# Tuning an antibody against a Nitrospira thioredoxin family protein

The target is a thioredoxin family protein from Nitrospira sp., or possibly one domain of it. The binding site combines a largely hydrophobic helix face, a neighboring strand and loop, and the positively charged N-terminus. The binder is an antibody Fv.

Target sequence: MRRVDFYVHSGCLSEKSILSLAVEVLKLDPTWTVTVHQLAEPDIERQGFAVLPAIVINGRTVATGVPNKEWLLRKMGEWTQLNQ

Starting design: VH: QVQLQQSDAELVKPGASVKISCKASGYTFTDYEMHWAKQKPEQGLEWIGYIDPEENEIKYNEKFKGKATLTADKSSSTAYMQLNSLTSEDSAVYFCKRHSGDHWGQGTTLTVSS VL: DIQMTQSPASLSVSVGETVTITCRASENIHGFIAWYQQKQGKSPQLLVYAADFLADGVPSRFSGSGSGTQYSLKINSLQSEDFGSYYCQHELNFPWTFGGGTRLEIK

This is the structural model for those sequences.
């Protein structure tokens, strides 16, 4: 599967950084489906995230916080190679 | 090369159900989501939802919950969309799409007529 | 849900002219917008993604631009094969929603 999900608390300081990272990822590798989840407090509790922002590759959390772009692209690339 | 071959056009009566198929070839079916869209003439496109055929994870547009049911058969590399309780509002062309790489099926025309 | 308002609904132009189609999103979509071309009786095909990146094989006379809630598709020096319908779509989150479309016709 080629899906990356970005979860962020709506209105938090990291929101702009996460949105920028997500659109850059989409631009650099359009073979992936990129989705951003801007969560309010009730949704955060329902989703069960202990720490936001969170980045999920194919259902598996790979980072919390705002990671380095090149690191994230490498993680996505590792996933692609494993699923070929 | 990636191909998505959809089932033939359907003409059905109100209240019936139909199941539209989308057979994938040229790639590993379970590595990619399959998305579905509806297009009515002069009204444009609506996204219905997707299915992850590996994990059988499904996401619906709320507008289509209860109307559409998405399934997939790994052994035949085929995705399905069942539409229930058909009305004239369901008359449209339906597309399957592998969003990754922008691959579309040819469309399946559904006509609901009394 | 994010609503996409596309304009104009139709446009009659001559080959060689420059065309601009616009979409306004009801909320900031942060560049998560795609543009599709659809010929009569065919499936849509991706032209532009991430607001301003051309899909593979798309001629450079197509360009996308915009930010926030305002986005545009521009076609320079229109060719006869460019006639058809155009749709914008946001893809920030689900549900993905489309603009109402623009039918581009030869004058």
């Amino acid at each position: 599967m080629r899906r990356v999900d970005f979860y962020v608390h709506s209105g938090c300081l990291s929101e702009k950084s996460i949105l920028s990272l997500a659109v850059e990822v989409l631009k650099l590798d359009p073979t992936w489906t990129v989705t951003v989840h801007q969560l309010a407090e009730p949704d955060i509790e329902r989703q069960g995230f202990a720490v936001l922002p969170a980045i999920v590759i194919n259902g598996r959390t790979v980072a919390t916080g705002v990671p380095n772009k090149e690191w994230l692209l490498r993680k996505m690339g590792e996933w692609t190679q494993l699923n070929q | 090369q990636v191909q998505l071959q959809q089932s033939d056009a359907e003409l059905v009566k109100p209240g019936a159900s139909v199941k539209i198929s989308c057979k994938a070839s040229g790639y590993t079916f379970t590595d990619y989501e399959m998305h579905w869209a509806k297009q009515k003439p002069e009204q444009g496109l609506e996204w219905i939802g997707y299915i992850d055929p590996e994990e059988n994870e499904i996401k619906y547009n709320e507008k289509f919950k209860g109307k559409a049911t998405l399934t997939a058969d790994k052994s035949s590399s085929t995705a399905y969309m069942q539409l229930n309780s058909l009305t004239s509002e369901d008359s449209a062309v339906y597309f399957c799409k592998r969003h990754s790489g922008d691959h579309w099926g040819q469309g399946t025309t559904l006509t609901v007529s009394s | 849900d994010i609503q996409m308002t596309q304009s104009p609904a139709s446009l009659s132009v001559s080959v060689g002219e420059t065309v601009t189609i616009t979409c306004r999103a009801s909320e900031n979509i942060h560049g998560f917008i795609a543009w599709y071309q659809q010929k009569q009786g065919k499936s849509p095909q991706l032209l532009v993604y991430a607001a301003d990146f051309l899909a593979d094989g798309v001629p450079s006379r197509f360009s996308g631009s915009g930010s926030g809630t305002q986005y545009s598709l521009k076609i320079n020096s229109l060719q006869s094969e460019d006639f058809g319908s155009y749709y914008c779509q946001h893809e920030l989150n689900f549900p993905w929603t489309f603009g109402g479309g623009t039918r581009l016709e030869i004058k």

Residues are numbered sequentially along each chain, not by an antibody numbering scheme. All structures here are predicted, and the binding outcomes are computed from them rather than measured.

At the start, the heavy chain meets target Met1, Arg2, Arg3 and Thr31. The light chain covers the target's helix from Leu19 to Lys27, loop residue Pro30, and the strand from Val34 to Val36. This design is the first lead, and each variant is built on the current lead.

## 1. Heavy-chain Ser100Gly

Heavy-chain Ser100, in CDR-H3, rests against target Thr31 and hydrogen-bonds to its backbone. Against the current lead, Ser100Gly likely wins on binding, and it is carried forward.

The glycine only grazes target Pro30 and Thr31. Heavy-chain His99 gains a hydrogen bond to target Thr33 and light-chain Glu91 meets target Leu26, while light-chain Phe94 leaves target Thr35. Glycine's small size and flexibility may help the loop settle.

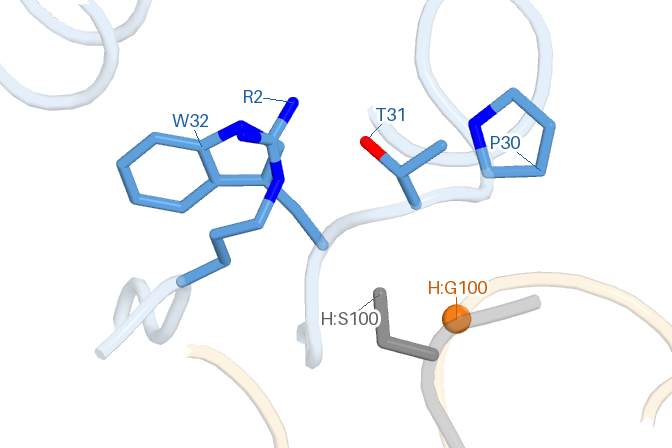
Heavy-chain Ser100Gly near target Arg2, Pro30, Thr31 and Trp32, with the old side chain gray, the new one orange and target residues blue. The close-ups each come from a single predicted structure, whose polar contacts are dashed; a bond that most other predictions lack is treated as absent in the text.

## 2. Heavy-chain Thr30Tyr / light-chain Phe32Tyr

Heavy-chain Thr30 just brushes target Met1, while light-chain Phe32, in CDR-L1, sits against target Ala22, Val23, Leu26 and Val36. The predicted affinity conferred by this pair trails far behind that of the current lead.

Heavy-chain Tyr30 remains peripheral. Light-chain Tyr32 hydrogen-bonds to the backbone of target Leu19 and Val23 but loses Leu26 and Val36. Its hydroxyl may pull the ring out of a hydrophobic seat, although neither change is tested alone.

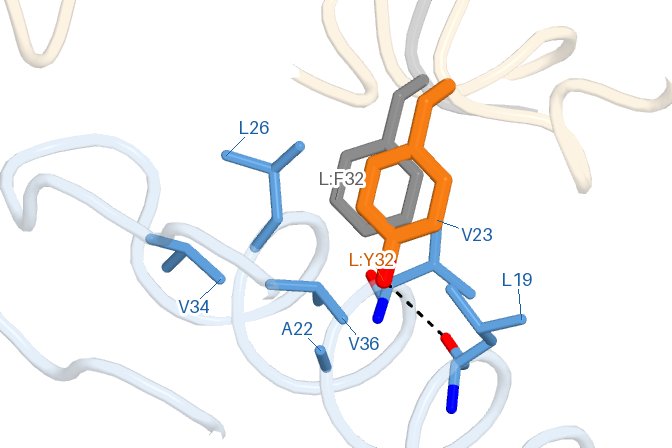
Light-chain Phe32Tyr with target Leu19, Ala22, Val23, Leu26, Val34 and Val36.

## 3. Heavy-chain Asp52Glu

Heavy-chain Asp52, in CDR-H2, lies against target Met1. The Asp52Glu variant is predicted to perform worse against the target than the current lead.

The glutamate still touches Met1, and heavy-chain Glu57 gains a salt bridge to target Arg3, but contacts with target Thr33 and Leu26 are lost. The charge is unchanged, so the extra length probably fits less well.

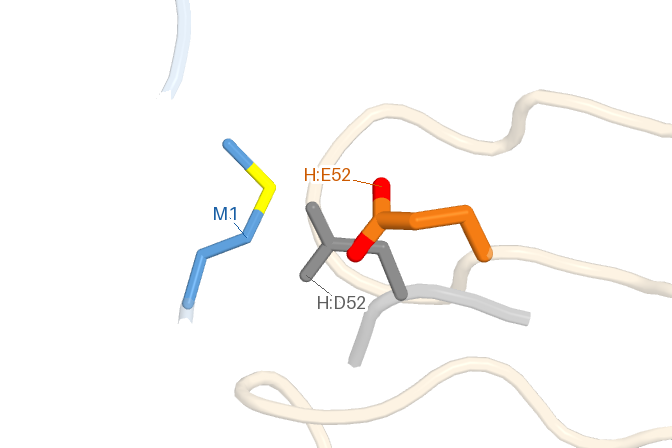
Heavy-chain Asp52Glu beside target Met1.

## 4. Heavy-chain Pro53Thr

Heavy-chain Pro53 makes only glancing contact with target Met1. For Pro53Thr, the model expects binding to hold about level, and the lead is unchanged.

Threonine is equally marginal, which may explain the tolerance. The contacts lost in variant 3 disappear here too, so their loss alone is a poor explanation for that result.

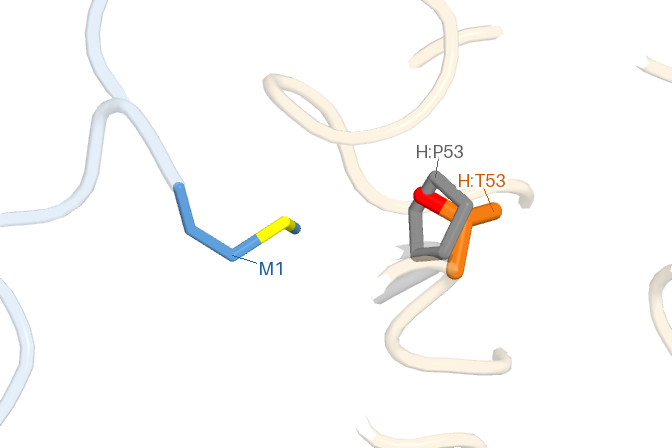
Heavy-chain Pro53Thr beside target Met1.

## 5. Heavy-chain His99Ala / light-chain Ile29Val

Heavy-chain His99, in CDR-H3, touches and hydrogen-bonds to target Thr33. Light-chain Ile29 has no consistent target contact. Against the current lead, the pair likely wins on binding by a wide margin, and both changes are kept.

Heavy-chain Ala99 hardly reaches Thr33, and light-chain Val29 stays off the target. The gains lie elsewhere: heavy-chain Tyr50 hydrogen-bonds to target Arg3, light-chain Phe32 reaches target Val34, and light-chain Tyr49 meets target Leu26. Removing bulk may let both chains seat better, but the credit cannot be divided.

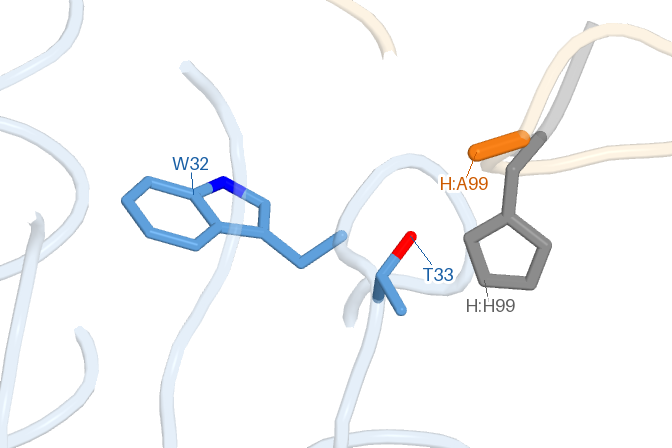
Heavy-chain His99Ala near target Trp32 and Thr33.

## 6. Heavy-chain Pro53Trp / light-chain Phe53Trp

Heavy-chain Pro53 skims target Met1, and light-chain Phe53, in CDR-L2, leans on target Lys27. The computed affinity with both tryptophans falls far short of the current lead's.

Heavy-chain Trp53 finds no stable contact, light-chain Trp53 still meets Lys27, and light-chain Phe94, back on target Thr35 in the lead, slips off. The larger rings reach nothing new and may be hard to accommodate, though the contacts do not explain so large a drop.

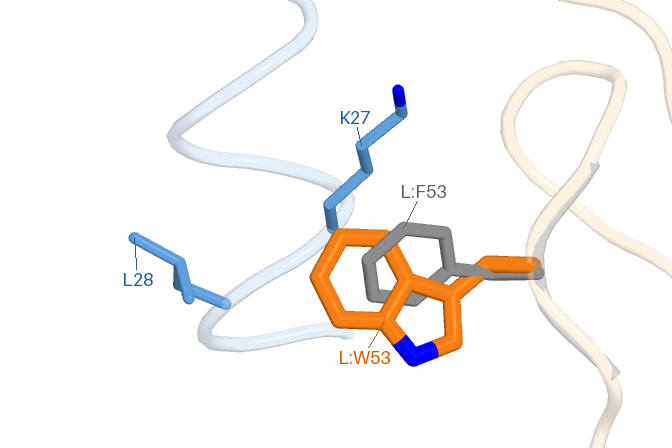
Light-chain Phe53Trp near target Lys27 and Leu28.

## 7. Heavy-chain Tyr32Phe / light-chain Asp52Trp

Heavy-chain Tyr32, in CDR-H1, lies along target Arg2 and hydrogen-bonds to it. Light-chain Asp52 forms a salt bridge with target Lys27. This variant is modelled to bind far worse than the current lead.

Heavy-chain Phe32 touches target Arg2 and Thr31 but lacks the hydrogen-bonding hydroxyl. Light-chain Trp52 has no lasting target contact, and heavy-chain Tyr50 loses its bond to target Arg3. Leaving Lys27 without its charge partner is a plausible cost, though not isolated here.

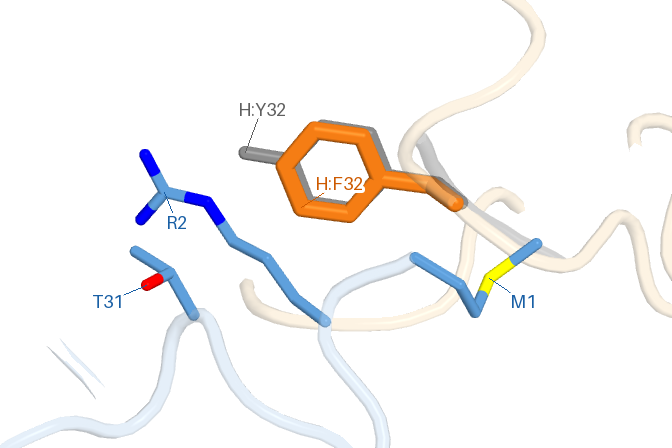
Heavy-chain Tyr32Phe with target Met1, Arg2 and Thr31.

## 8. Heavy-chain Glu33Asp/Asp52Ser

Heavy-chain Glu33, in CDR-H1, forms a salt bridge with target Arg3, and both it and heavy-chain Asp52 lie against target Met1. For these changes together, the model expects binding to fall sharply.

Heavy-chain Asp33 keeps the salt bridge but loses Met1, which heavy-chain Ser52 scarcely reaches. Heavy-chain Glu57 also pairs with Arg3. Charge pairing apparently cannot make up for the packing that the shorter side chains give up.

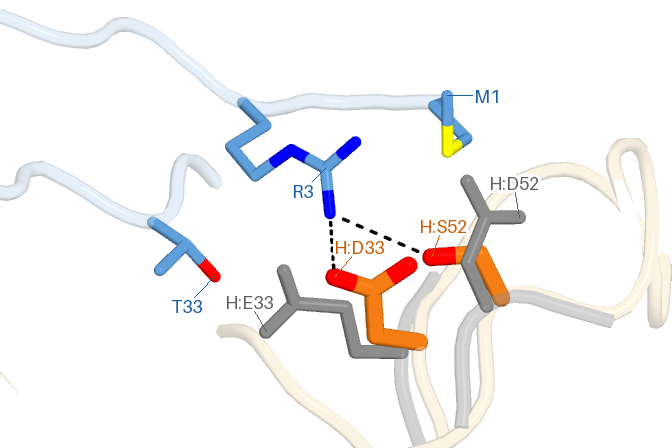
Heavy-chain Glu33Asp/Asp52Ser near target Met1, Arg3 and Thr33.

## 9. Heavy-chain Pro53Met/Gly101Met

Heavy-chain Pro53 sits at the fringe of target Met1, while heavy-chain Gly101, in CDR-H3, shares a backbone hydrogen bond with target Pro30. Against the current lead, this pair likely loses on binding.

Heavy-chain Met53 stays marginal. Heavy-chain Met101 keeps the bond and adds packing against target Pro30 and Thr31, but the light chain loses contacts with target Leu26 and Thr35. Added bulk may shift the antibody, trading one patch for another.

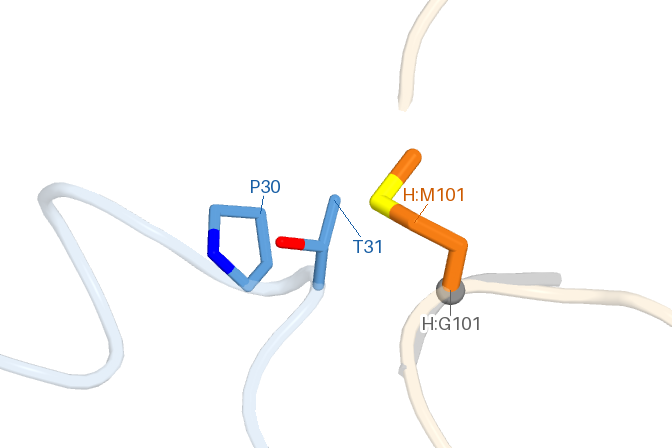
Heavy-chain Gly101Met beside target Pro30 and Thr31.

## 10. Heavy-chain Tyr32His

Heavy-chain Tyr32 offers target Arg2 both its ring and a hydrogen bond. The predicted affinity conferred by Tyr32His roughly equals that of the current lead, which stays in place.

Histidine keeps the packing without the hydrogen bond. That bond therefore seems dispensable, which points suspicion in variant 7 toward light-chain Asp52Trp.

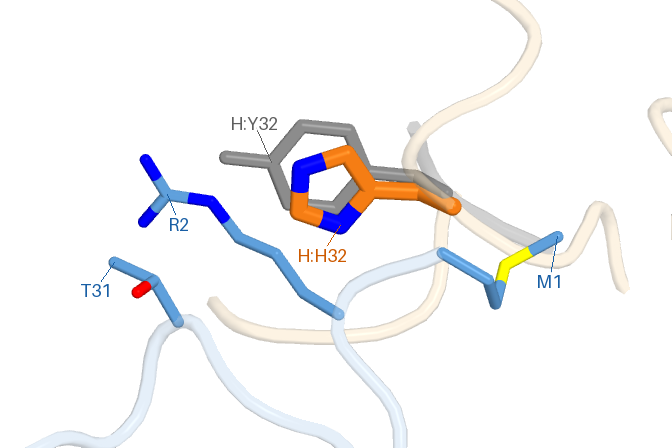
Heavy-chain Tyr32His with target Met1, Arg2 and Thr31.

## 11. Heavy-chain Glu33Pro / light-chain Phe32Thr

Heavy-chain Glu33 engages target Met1 and Arg3, and light-chain Phe32 spans target Ala22, Val23, Leu26, Val34 and Val36. Against the target, this variant is expected to perform far worse than the current lead.

No reliable binding pose emerges, so new contacts cannot be assigned. Proline cannot form the salt bridge, and threonine is probably too small and polar to replace the ring. Either could be responsible.

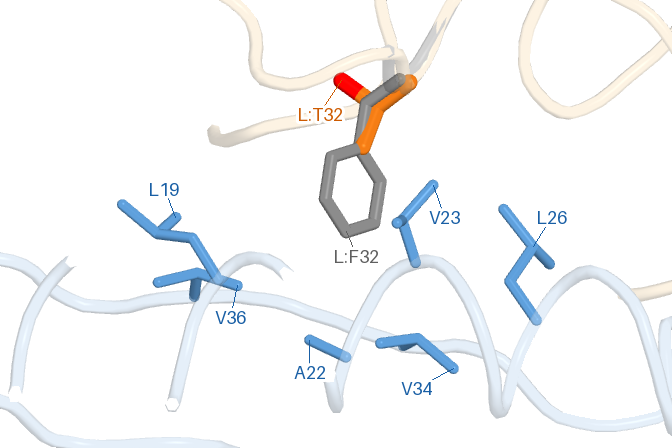
Light-chain Phe32Thr, overlaid on the earlier design's pose, with target Leu19, Ala22, Val23, Leu26, Val34 and Val36.

## 12. Heavy-chain Asp52Asn/Glu55Thr

Heavy-chain Asp52 touches target Met1, while heavy-chain Glu55 has no regular partner on the target. For this pair, the model expects binding to rise, and the variant becomes the current lead.

Heavy-chain Asn52 keeps the Met1 contact, Thr55 stays off the target, and heavy-chain Glu33 now packs against target Arg3 as well as pairing with its charge. Asparagine preserves aspartate's size, and removing the two negative charges may ease repulsion in this acidic part of the antibody. Their separate effects are unknown.

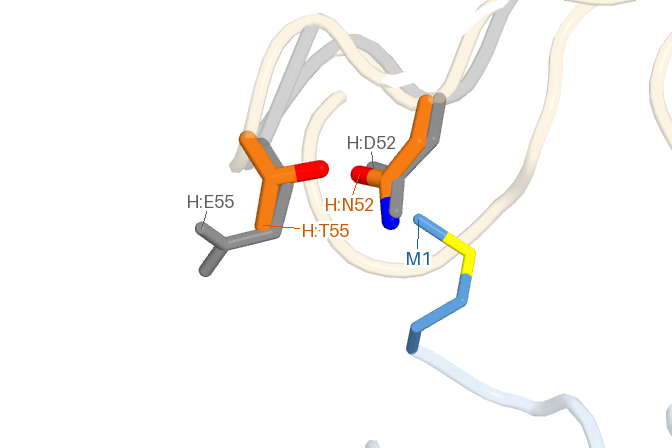
Heavy-chain Asp52Asn/Glu55Thr near target Met1.

## 13. Heavy-chain Glu33Met / light-chain Asp52Tyr

Heavy-chain Glu33 touches target Met1 and forms a salt bridge with Arg3, while light-chain Asp52 pairs with target Lys27. Against the current lead, these changes likely lose heavily on binding.

The prediction settles on no trustworthy pose. Both replacements are uncharged, so the likely cost is losing the salt bridges on both sides of the site at once.

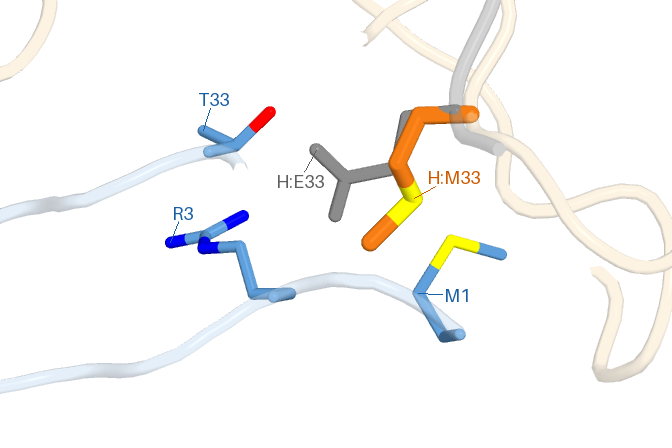
Heavy-chain Glu33Met, overlaid on the earlier design's pose, with target Met1, Arg3 and Thr33.

## 14. Light-chain Leu92Gln

Light-chain Leu92, in CDR-L3, nestles against target Val36, and their backbones share a hydrogen bond. The predicted affinity conferred by Leu92Gln lies far below that of the current lead.

Glutamine hydrogen-bonds to target Gln38 instead and loses both interactions with Val36. Heavy-chain Tyr50 also lets go of target Arg3, and light-chain Phe94 of target Thr35. This change stands alone, making it good evidence that leucine's hydrophobic packing helps hold the backbones together.

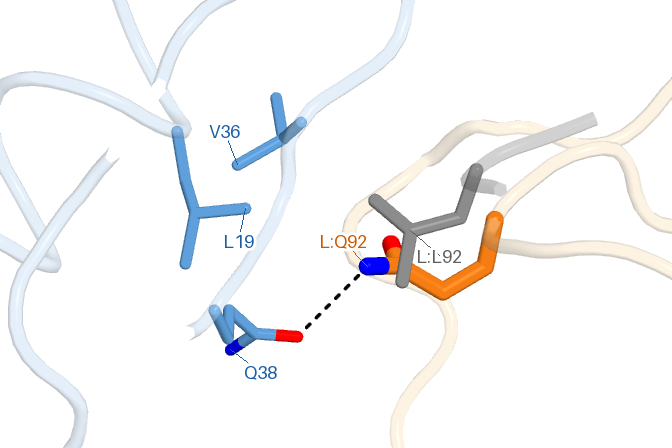
Light-chain Leu92Gln with target Leu19, Val36 and Gln38.

## 15. Heavy-chain Tyr50Ala/Asn52His

Heavy-chain Tyr50 hydrogen-bonds to target Arg3, and heavy-chain Asn52 rests on target Met1. This variant is predicted to perform far worse than the current lead.

Heavy-chain Ala50 no longer reaches the target, while His52 keeps Met1. Heavy-chain Glu33, though unchanged, loses its hold on both Met1 and Arg3, and new backbone hydrogen bonds to target Met1 and Thr31 do not compensate. The tyrosine may position Arg3 for its salt bridge, or the larger histidine may disturb that arrangement.

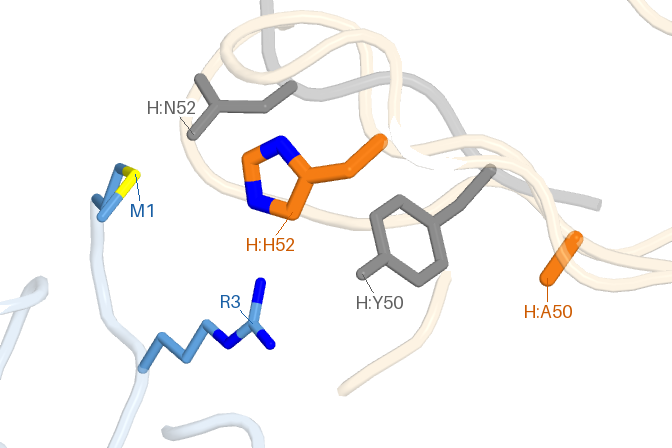
Heavy-chain Tyr50Ala/Asn52His near target Met1 and Arg3.

## The final design and what the target wants

The best design overall is variant 12, carrying heavy-chain Asp52Asn/Glu55Thr/His99Ala/Ser100Gly and light-chain Ile29Val. It is predicted to bind far better than the starting design, with a confidently modelled interface.

Final design: VH: QVQLQQSDAELVKPGASVKISCKASGYTFTDYEMHWAKQKPEQGLEWIGYINPETNEIKYNEKFKGKATLTADKSSSTAYMQLNSLTSEDSAVYFCKRAGGDHWGQGTTLTVSS VL: DIQMTQSPASLSVSVGETVTITCRASENVHGFIAWYQQKQGKSPQLLVYAADFLADGVPSRFSGSGSGTQYSLKINSLQSEDFGSYYCQHELNFPWTFGGGTRLEIK

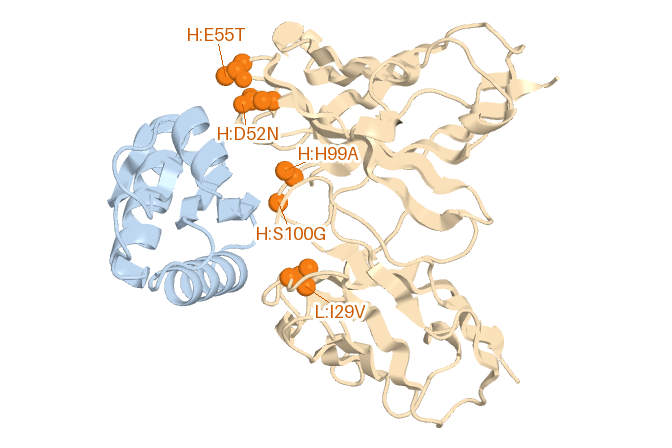
The final complex, with the target pale blue, the binder pale orange and side chains that differ from the start as orange spheres.

The predictions favor a hydrophobic center flanked by charge pairs. The center calls for a nonpolar ring at light-chain 32, spanning the target's helix and strand, and leucine at light-chain 92 against target Val36. On one flank, target Arg3 favors heavy-chain Glu33 and Tyr50, with a side chain of asparagine's size at heavy-chain 52 against target Met1. On the other, target Lys27 favors light-chain Asp52, alongside light-chain Tyr49 and Phe53. Target Arg2 accepts tyrosine or histidine at heavy-chain 32, and small residues at heavy-chain 99 to 101 appear to suit the loop around target Pro30.

Much of this rests on paired changes, so individual preferences remain tentative. Overall, the predictions argue against trading hydrophobic packing for hydrogen bonds, removing the salt-bridging acids, or adding bulk at the rim.